Researcher: A tryptophan on a loop stands out at this site on the NlpC/P60 domain-containing protein from an unclassified Psychromonas.

The target sequence is: MNHLFIILSLLLLVGCASQPKSSVPSSSVKKSSSTLNTDKQAMGEDALLFSLLRNEFNDWRGTPYRLGGENKQGVDCSAFVQQVMRNSINIKLPRTTETQSKQGYLVYKDQLKVGDLVFFKTGWKARHVGIYMGNNQFMHASTSKGVITSSLNNVYWKKKYWQAKRIID

The starting minibinder, 71 residues long, is: SYEEQVAKNVREMKEFNQEDLKDVLAANPKDRRVMIEVYLEHQKVLYQMVKDPKLKEVVIEFMEELRKIAQ

Here is the predicted structure of the unmutated complex.
Amino acid sequence: MNHLFIILSLLLLVGCASQPKSSVPSSSVKKSSSTLNTDKQAMGEDALLFSLLRNEFNDWRGTPYRLGGENKQGVDCSAFVQQVMRNSINIKLPRTTETQSKQGYLVYKDQLKVGDLVFFKTGWKARHVGIYMGNNQFMHASTSKGVITSSLNNVYWKKKYWQAKRIID
Amino acid sequence: SYEEQVAKNVREMKEFNQEDLKDVLAANPKDRRVMIEVYLEHQKVLYQMVKDPKLKEVVIEFMEELRKIAQ
């Protein structure tokens, strides 16, 4: 076991964890006229992105969690994110939470936008990933509830929050 | 060696579990119950993922400790 075999990274493939269900609250933005055309286009693009991601969520909702799962019979956290981003906006992500956490660029929590990836440290060498949906909500494959939305303000997810990455420009 | 690496992983996992326990015990009772519910679910997944019996035992011991606090 000296130098050639390190299967210790097996735990790095674990990272998916469950969270209780939460509703997706709506968000409203009211703007004055001074930047109207630019703000109007940006709001339209955000609304389209949200709609595409929400359609994927509705298609996957309730899919049970399965470690290593990649389909509607069972999916893990990173496979769900991978499938959603590919199907909704044609962005190809790597398969694991670890490799997904290295994509894009770092975003501060107070600067989150719809479509950002949110990452959590759920245990020893265990990571979890979801997709931010606005209003402190994220969608993910929960180990106990399957595909659901959860709140970043939930005491568990708040404590376990690690970082966010933006992969959509 | 394999045995040395398992011993290292056991120590690291126990240290991580101790930090989680501090968070659980510092929380008010309502938040504590929410946190424990999620921790237990994550431990079930971790149990499936780790192969060595000594690591599985650490997972089981932590789950039992969490259940006692939840009573």

How do they meet?

Modeller: The structures, and every change in binding, come from a model's prediction of each variant's interface rather than from measurement. The binder's first helix surrounds that tryptophan, target Trp124, and forms salt bridges with target Lys159 and Lys160. Its second helix runs across target Val155 and Tyr156 toward Thr143 and Leu67. Each mutant is made from, and compared with, the best design so far, called the reference.

Researcher: What do E12V and V38I do to the starting binder?

Modeller: The predicted effect is strongly negative. Binder Glu12 hydrogen-bonds to target Trp124, which a valine side chain cannot do, while Val38 rests against target Tyr156. The mutant has no reliable placement, so blaming the hydrogen bond is only an inference.

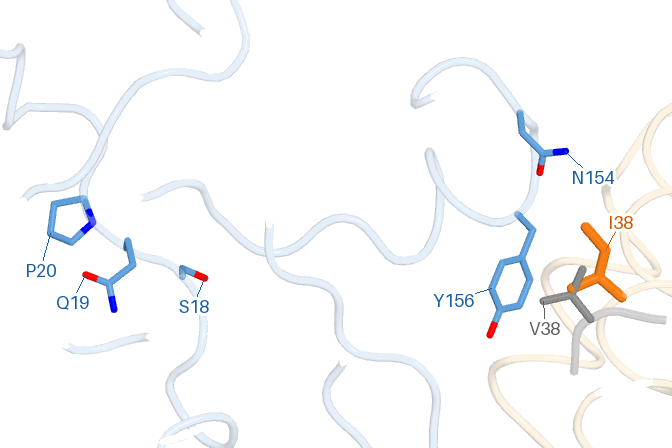
V38I near target Asn154 and Tyr156, with the old side chain gray, the new one orange and target residues blue. Here and below, any dashes link polar atoms that lie close in one sampled model; the text goes by what most predictions agree on, which may be fewer bonds.

Researcher: And M13F with Y39F?

Modeller: The effect is predicted to be negative. Binder Met13 touches target Trp124, and Tyr39 meets target Tyr156 and Lys160. Phenylalanine adds rigid bulk at one position and removes a hydroxyl at the other, but the mutant's position is too uncertain to show which matters.

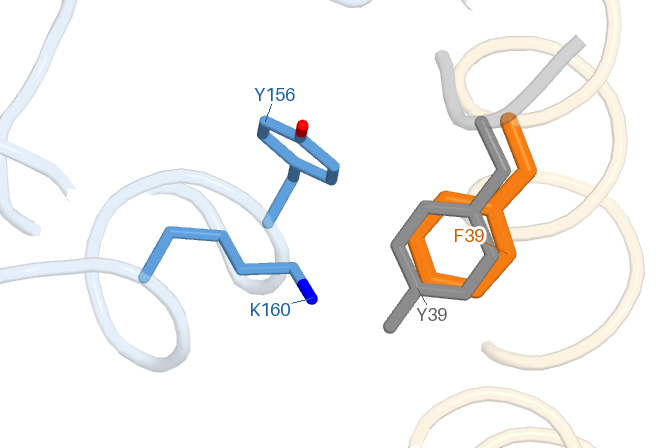
Y39F beside target Tyr156 and Lys160.

Researcher: How about V38E and M49K, in the second helix?

Modeller: Their predicted effect is strongly positive, and this mutant becomes the reference. Glu38 keeps valine's contact with target Tyr156, while Lys49 keeps methionine's with target Leu67 but loses Leu13. Both offer carbon stems for packing and charged tips, which may suit partly exposed positions. The contacts alone don't explain so large a gain.

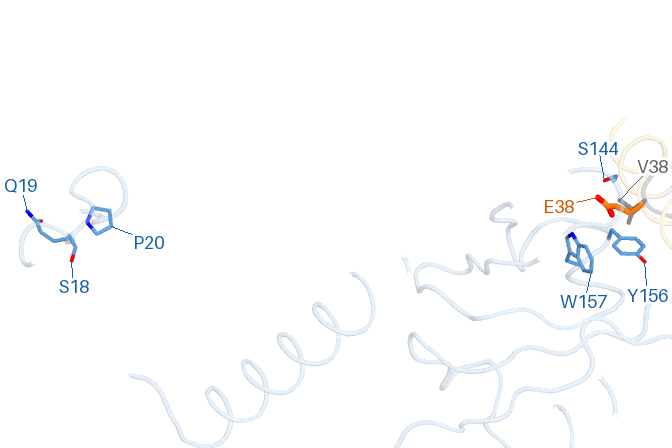
V38E among target Ser144, Tyr156 and Trp157.

Researcher: What comes of V34L plus V45L?

Modeller: A negative predicted effect. Binder position 34 lets go of target Val155, and position 45 keeps target Tyr65 and Leu67 but loses Thr143. Leucine is longer than valine and may fit these spots less neatly.

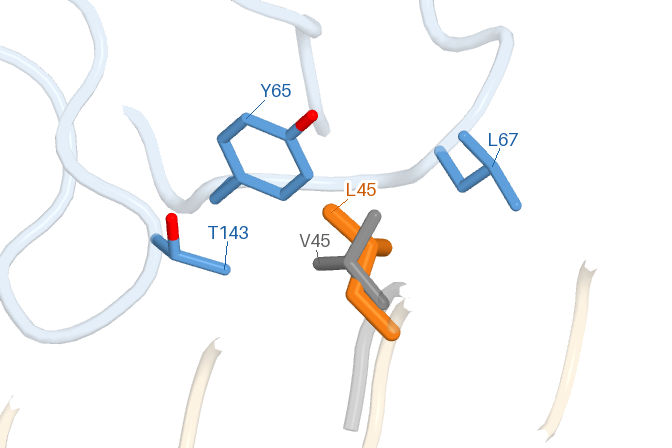
V45L with target Tyr65, Leu67 and Thr143.

Researcher: And V34T with V45M, at the same positions?

Modeller: Here the prediction is strongly negative. Thr34 leaves target Val155 and only grazes Asn154, while Met45, like leucine, misses target Thr143. Together these mutants suggest that a compact hydrophobic side chain matters at one or both positions.

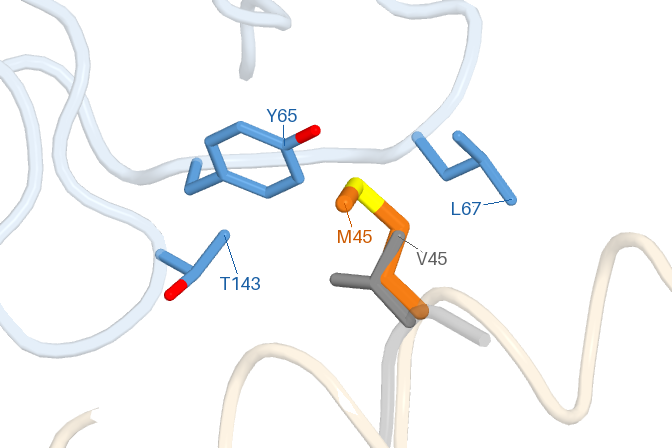
V45M with target Tyr65, Leu67 and Thr143.

Researcher: What about D23E and E38N?

Modeller: That pair has a strongly negative predicted effect. In the reference, Asp23 forms a salt bridge with target Lys159, and Glu38 lies against target Tyr156. The substitutions lengthen one side chain and shorten and neutralize the other, but no dependable structure emerges to explain the loss.

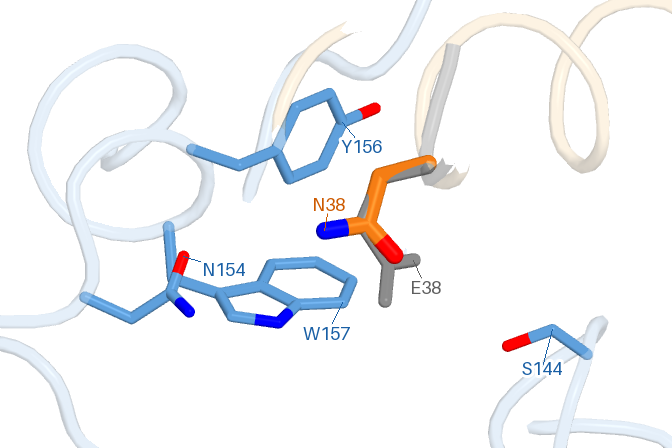
E38N laid onto the reference pose, near target Ser144, Tyr156 and Trp157.

Researcher: How does N9H with V34N fare?

Modeller: It comes out negative in the prediction. In the first helix, His9 retains asparagine's contact with target Trp124 and adds a hydrogen bond to Lys125. Polar Asn34, however, loses target Val155, and that hydrophobic contact may be worth more than the new bond.

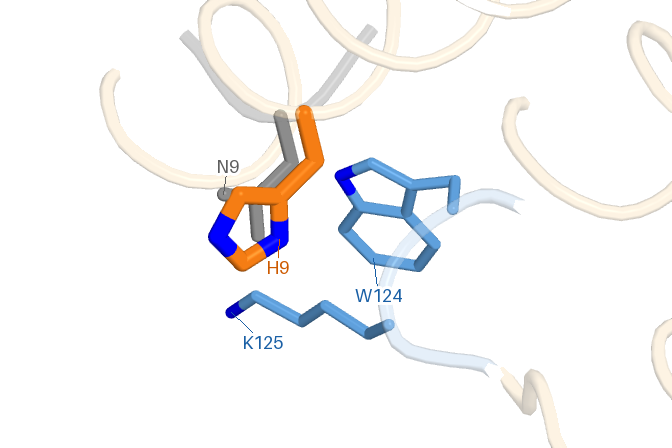
N9H beside target Trp124 and Lys125.

Researcher: What happens with D23P and H42Y?

Modeller: The predicted effect is negative. Pro23 still touches target Lys159 but cannot form the salt bridge, and proline tends to disturb helices. In the second helix, the larger ring at 42 trades target Thr122 and Tyr156 for Gly123 and Ala126. A new salt bridge from binder Glu37 to target Lys145 apparently fails to compensate.

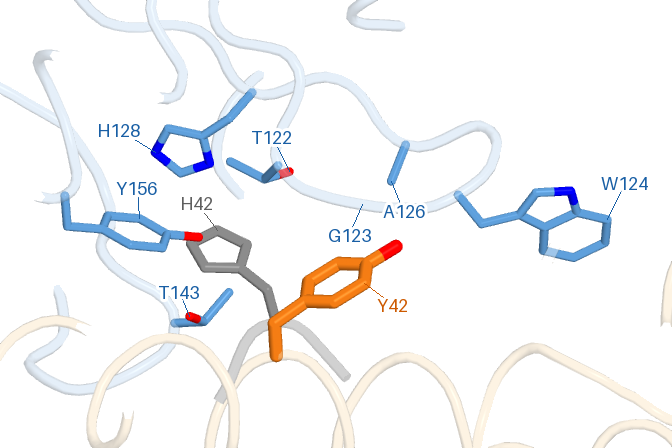
H42Y among target Thr122, Gly123, Ala126 and Tyr156.

Researcher: And H42I, Q48E and L55Q together?

Modeller: Their computed effect is negative too. Ile42 keeps target Thr122 but exchanges Tyr156 for Thr143. Glu48 loses glutamine's contact with target Leu67, and Gln55, in the third helix, only brushes target Trp124, where leucine sits against it. Binder Leu46 gains that tryptophan, while Val45 loses target Tyr65. Added polarity beside hydrophobic groups may contribute.

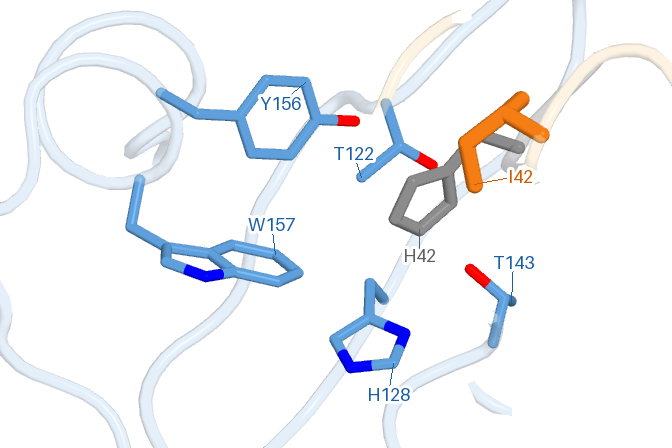
H42I near target Thr122, Thr143 and Tyr156.

Researcher: What do E12W, E37N and E38Y give?

Modeller: A strongly negative predicted effect. The reference's Glu37 has no stable partner, but Glu12 and Glu38 meet target Trp124 and Tyr156, respectively. Large rings might crowd those spots, though the mutant cannot be placed with confidence.

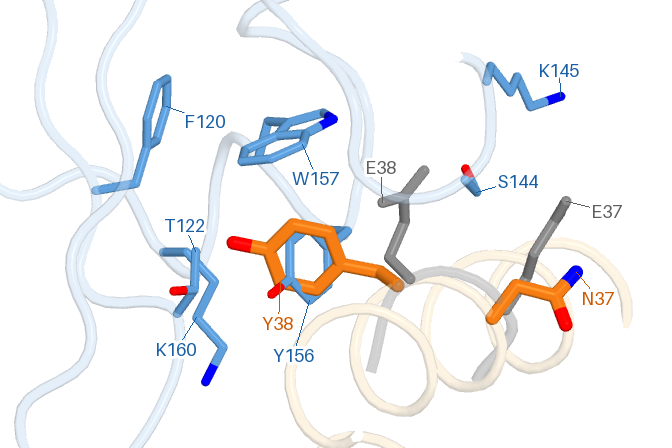
E38Y and E37N laid onto the reference pose, near target Ser144, Lys145 and Tyr156.

Researcher: What about two arginines, M13R and E37R?

Modeller: The modelled effect is strongly negative. Binder Met13 offers target Trp124 a hydrophobic surface, whereas Glu37 has no lasting contact. Extra positive charge may be unwelcome at this lysine-rich site, but there is no trustworthy pose to confirm it.

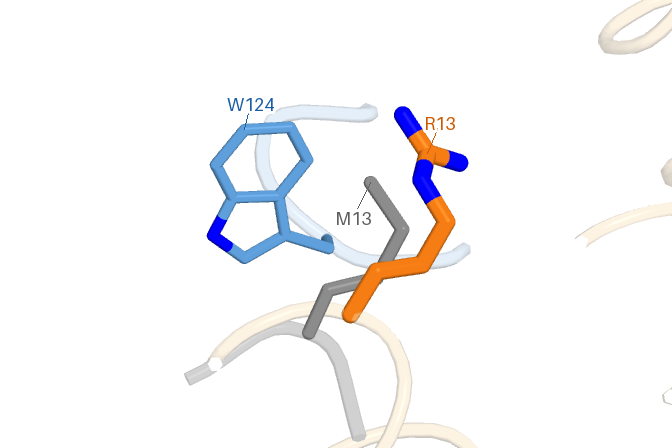
M13R beside target Trp124.

Researcher: And two methionines, E12M and Q48M?

Modeller: Strongly negative again, by prediction. Met12 still contacts target Trp124, and Met48 still contacts target Leu67, but Glu12's hydrogen bond to the tryptophan disappears. This suggests that packing cannot replace that bond, although Q48M may share the blame.

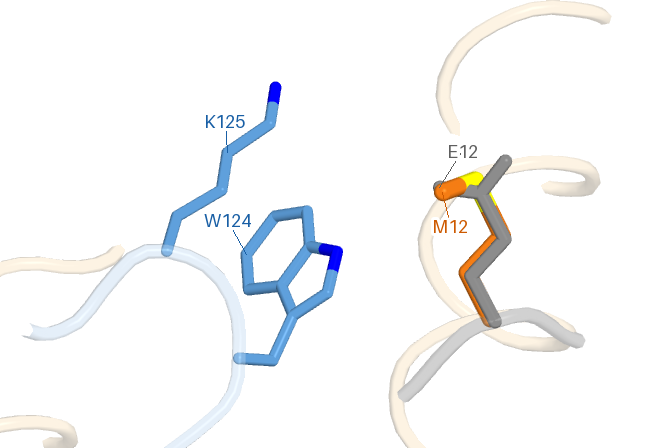
E12M beside target Trp124 and Lys125.

Researcher: How do E38M and V45E turn out?

Modeller: Their predicted effect is strongly negative, and the binder shifts. Met38 adds target Trp157 to the Tyr156 contact. Glu45 hydrogen-bonds to target Tyr65 but gives up valine's contacts with Leu67 and Thr143. A charge may be poorly suited to this largely hydrophobic patch.

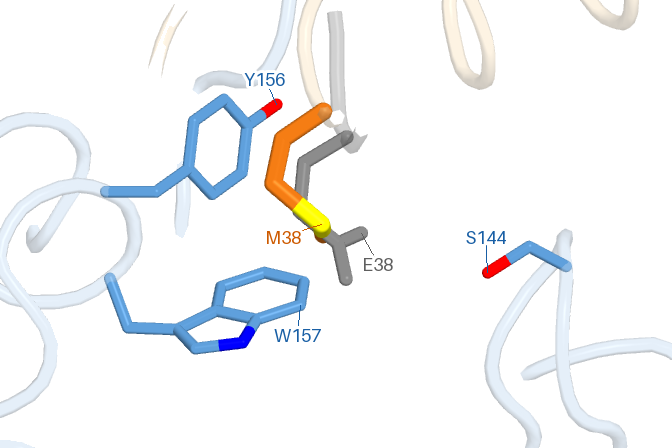
E38M among target Ser144, Tyr156 and Trp157.

Researcher: What if V45E comes with D23E instead?

Modeller: Then the predicted effect is negative. Glu23 preserves the salt bridge to target Lys159. Glu45 hydrogen-bonds to target Tyr65 and keeps Leu67, so its missing contact with Thr143 is the most visible possible cause.

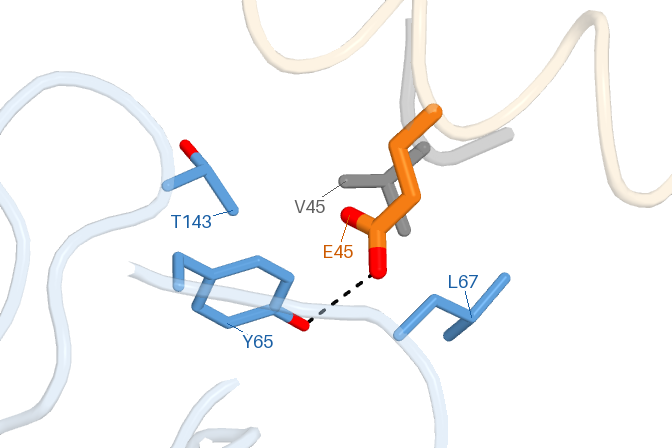
V45E with target Tyr65, Leu67 and Thr143.

Researcher: And V45E with Q48K?

Modeller: This also has a negative predicted effect. Glu45 retains only target Tyr65, and Lys48 loses glutamine's hold on target Leu67. Opposite charges a turn apart can stabilize a helix, but here they seem a poor cover for that leucine.

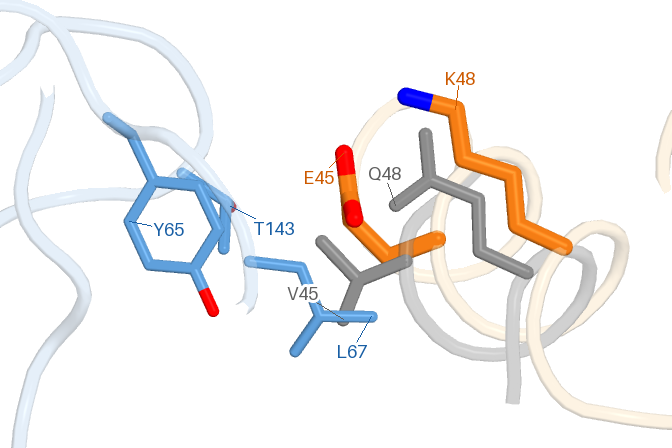
V45E and Q48K near target Tyr65, Leu67 and Thr143.

Researcher: What follows from E19K, M35L and V59T, one in each helix?

Modeller: The predicted effect is positive, and all three enter the reference. Where Met35 touches only target Val155, Leu35 also reaches Tyr156 and Lys159, and binder Phe16 gains target Thr122. Positions 19 and 59 make no consistent target contact before or after. A snugger fit by branched leucine is plausible, but no mutant isolates it.

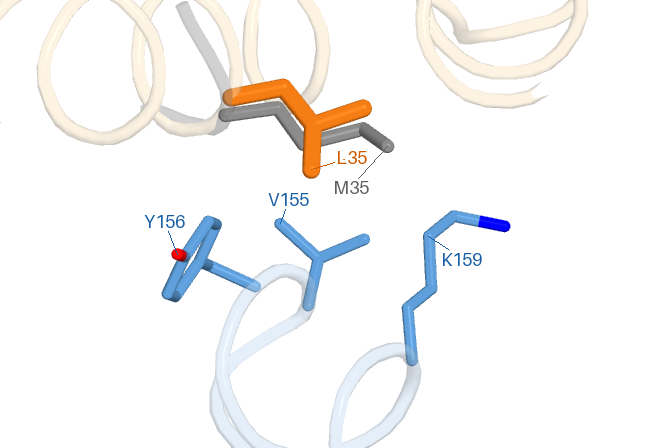
M35L against target Val155, Tyr156 and Lys159.

Researcher: How about D20N and D31H?

Modeller: The prediction shows a strongly negative effect. Binder Asp20's salt bridge with target Lys160 becomes a hydrogen bond from neutral asparagine, while His31 keeps aspartate's contact with target Val155. Binder Leu46 gains target Trp124, and Phe16 loses target Thr122. Removing two acids probably reduces attraction to the target's lysines.

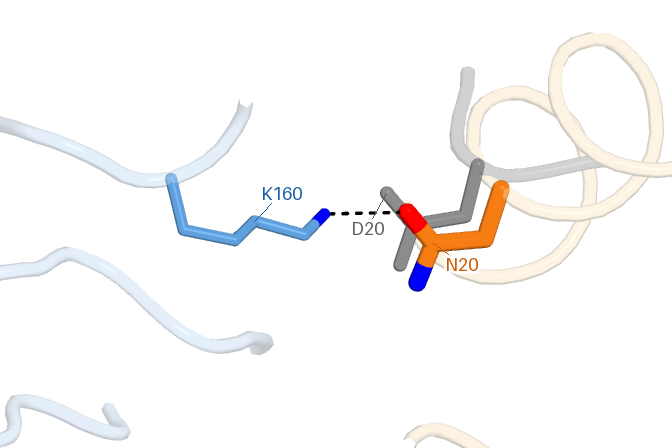
D20N beside target Lys160.

Researcher: And N9D with Y39I?

Modeller: These have a positive predicted effect, and both are kept. Asp9 touches target Trp124 as asparagine does, and the smaller Ile39 keeps target Tyr156 while releasing Lys160. The added acid may complement nearby positive charge, but the contacts don't account for the gain.

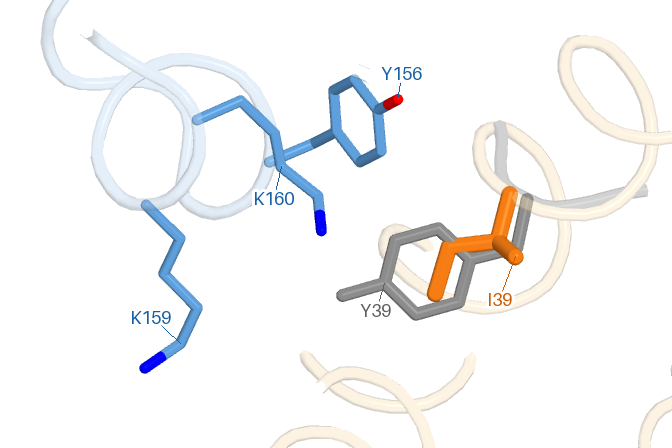
Y39I near target Tyr156, Lys159 and Lys160.

Researcher: Which design is best overall?

Modeller: That latest reference, carrying N9D, E19K, M35L, V38E, Y39I, M49K and V59T. Against the start, the predicted effect is strongly positive, and the interface is modelled with confidence.

Its sequence is: SYEEQVAKDVREMKEFNQKDLKDVLAANPKDRRVLIEEILEHQKVLYQKVKDPKLKEVTIEFMEELRKIAQ

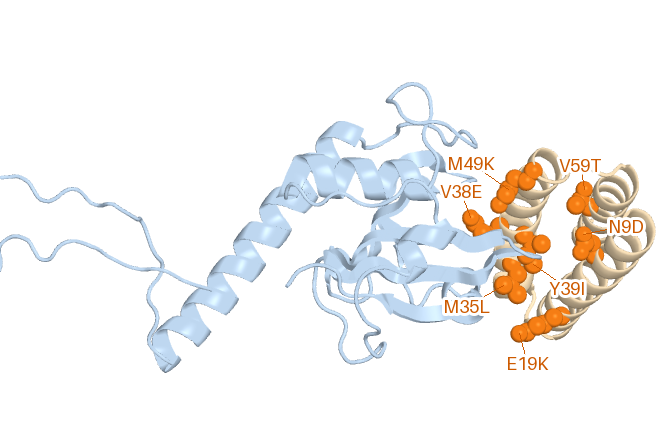
The final complex, with the target pale blue, the binder pale orange and side chains that differ from the start as orange spheres.

Researcher: So what does this target want from a binder?

Modeller: Because the substitutions come in groups, preferences at single positions are inferences. The predictions favor enclosing target Trp124 with hydrophobic Met13, Phe16, Val50 and Leu55, with Asp9 alongside and a hydrogen bond from Glu12. They also favor acids at binder positions 20 and 23, paired with target Lys160 and Lys159.

Along the second helix, they favor modest aliphatic side chains: Val34, Leu35 and Ile39 over target Val155 and Tyr156, and Val45 against target Leu67 and Thr143. Binder His42 spans target Thr122, Thr143 and Tyr156, and Lys49 rests on target Leu67. In the final design, Glu38 lies against target Tyr156 and Trp157 while hydrogen-bonding to Ser144.

The predictions argue against replacing binder Glu12, neutralizing the salt-bridging acids, or putting longer or more polar side chains at 34 and 45, even when a new hydrogen bond appears in exchange.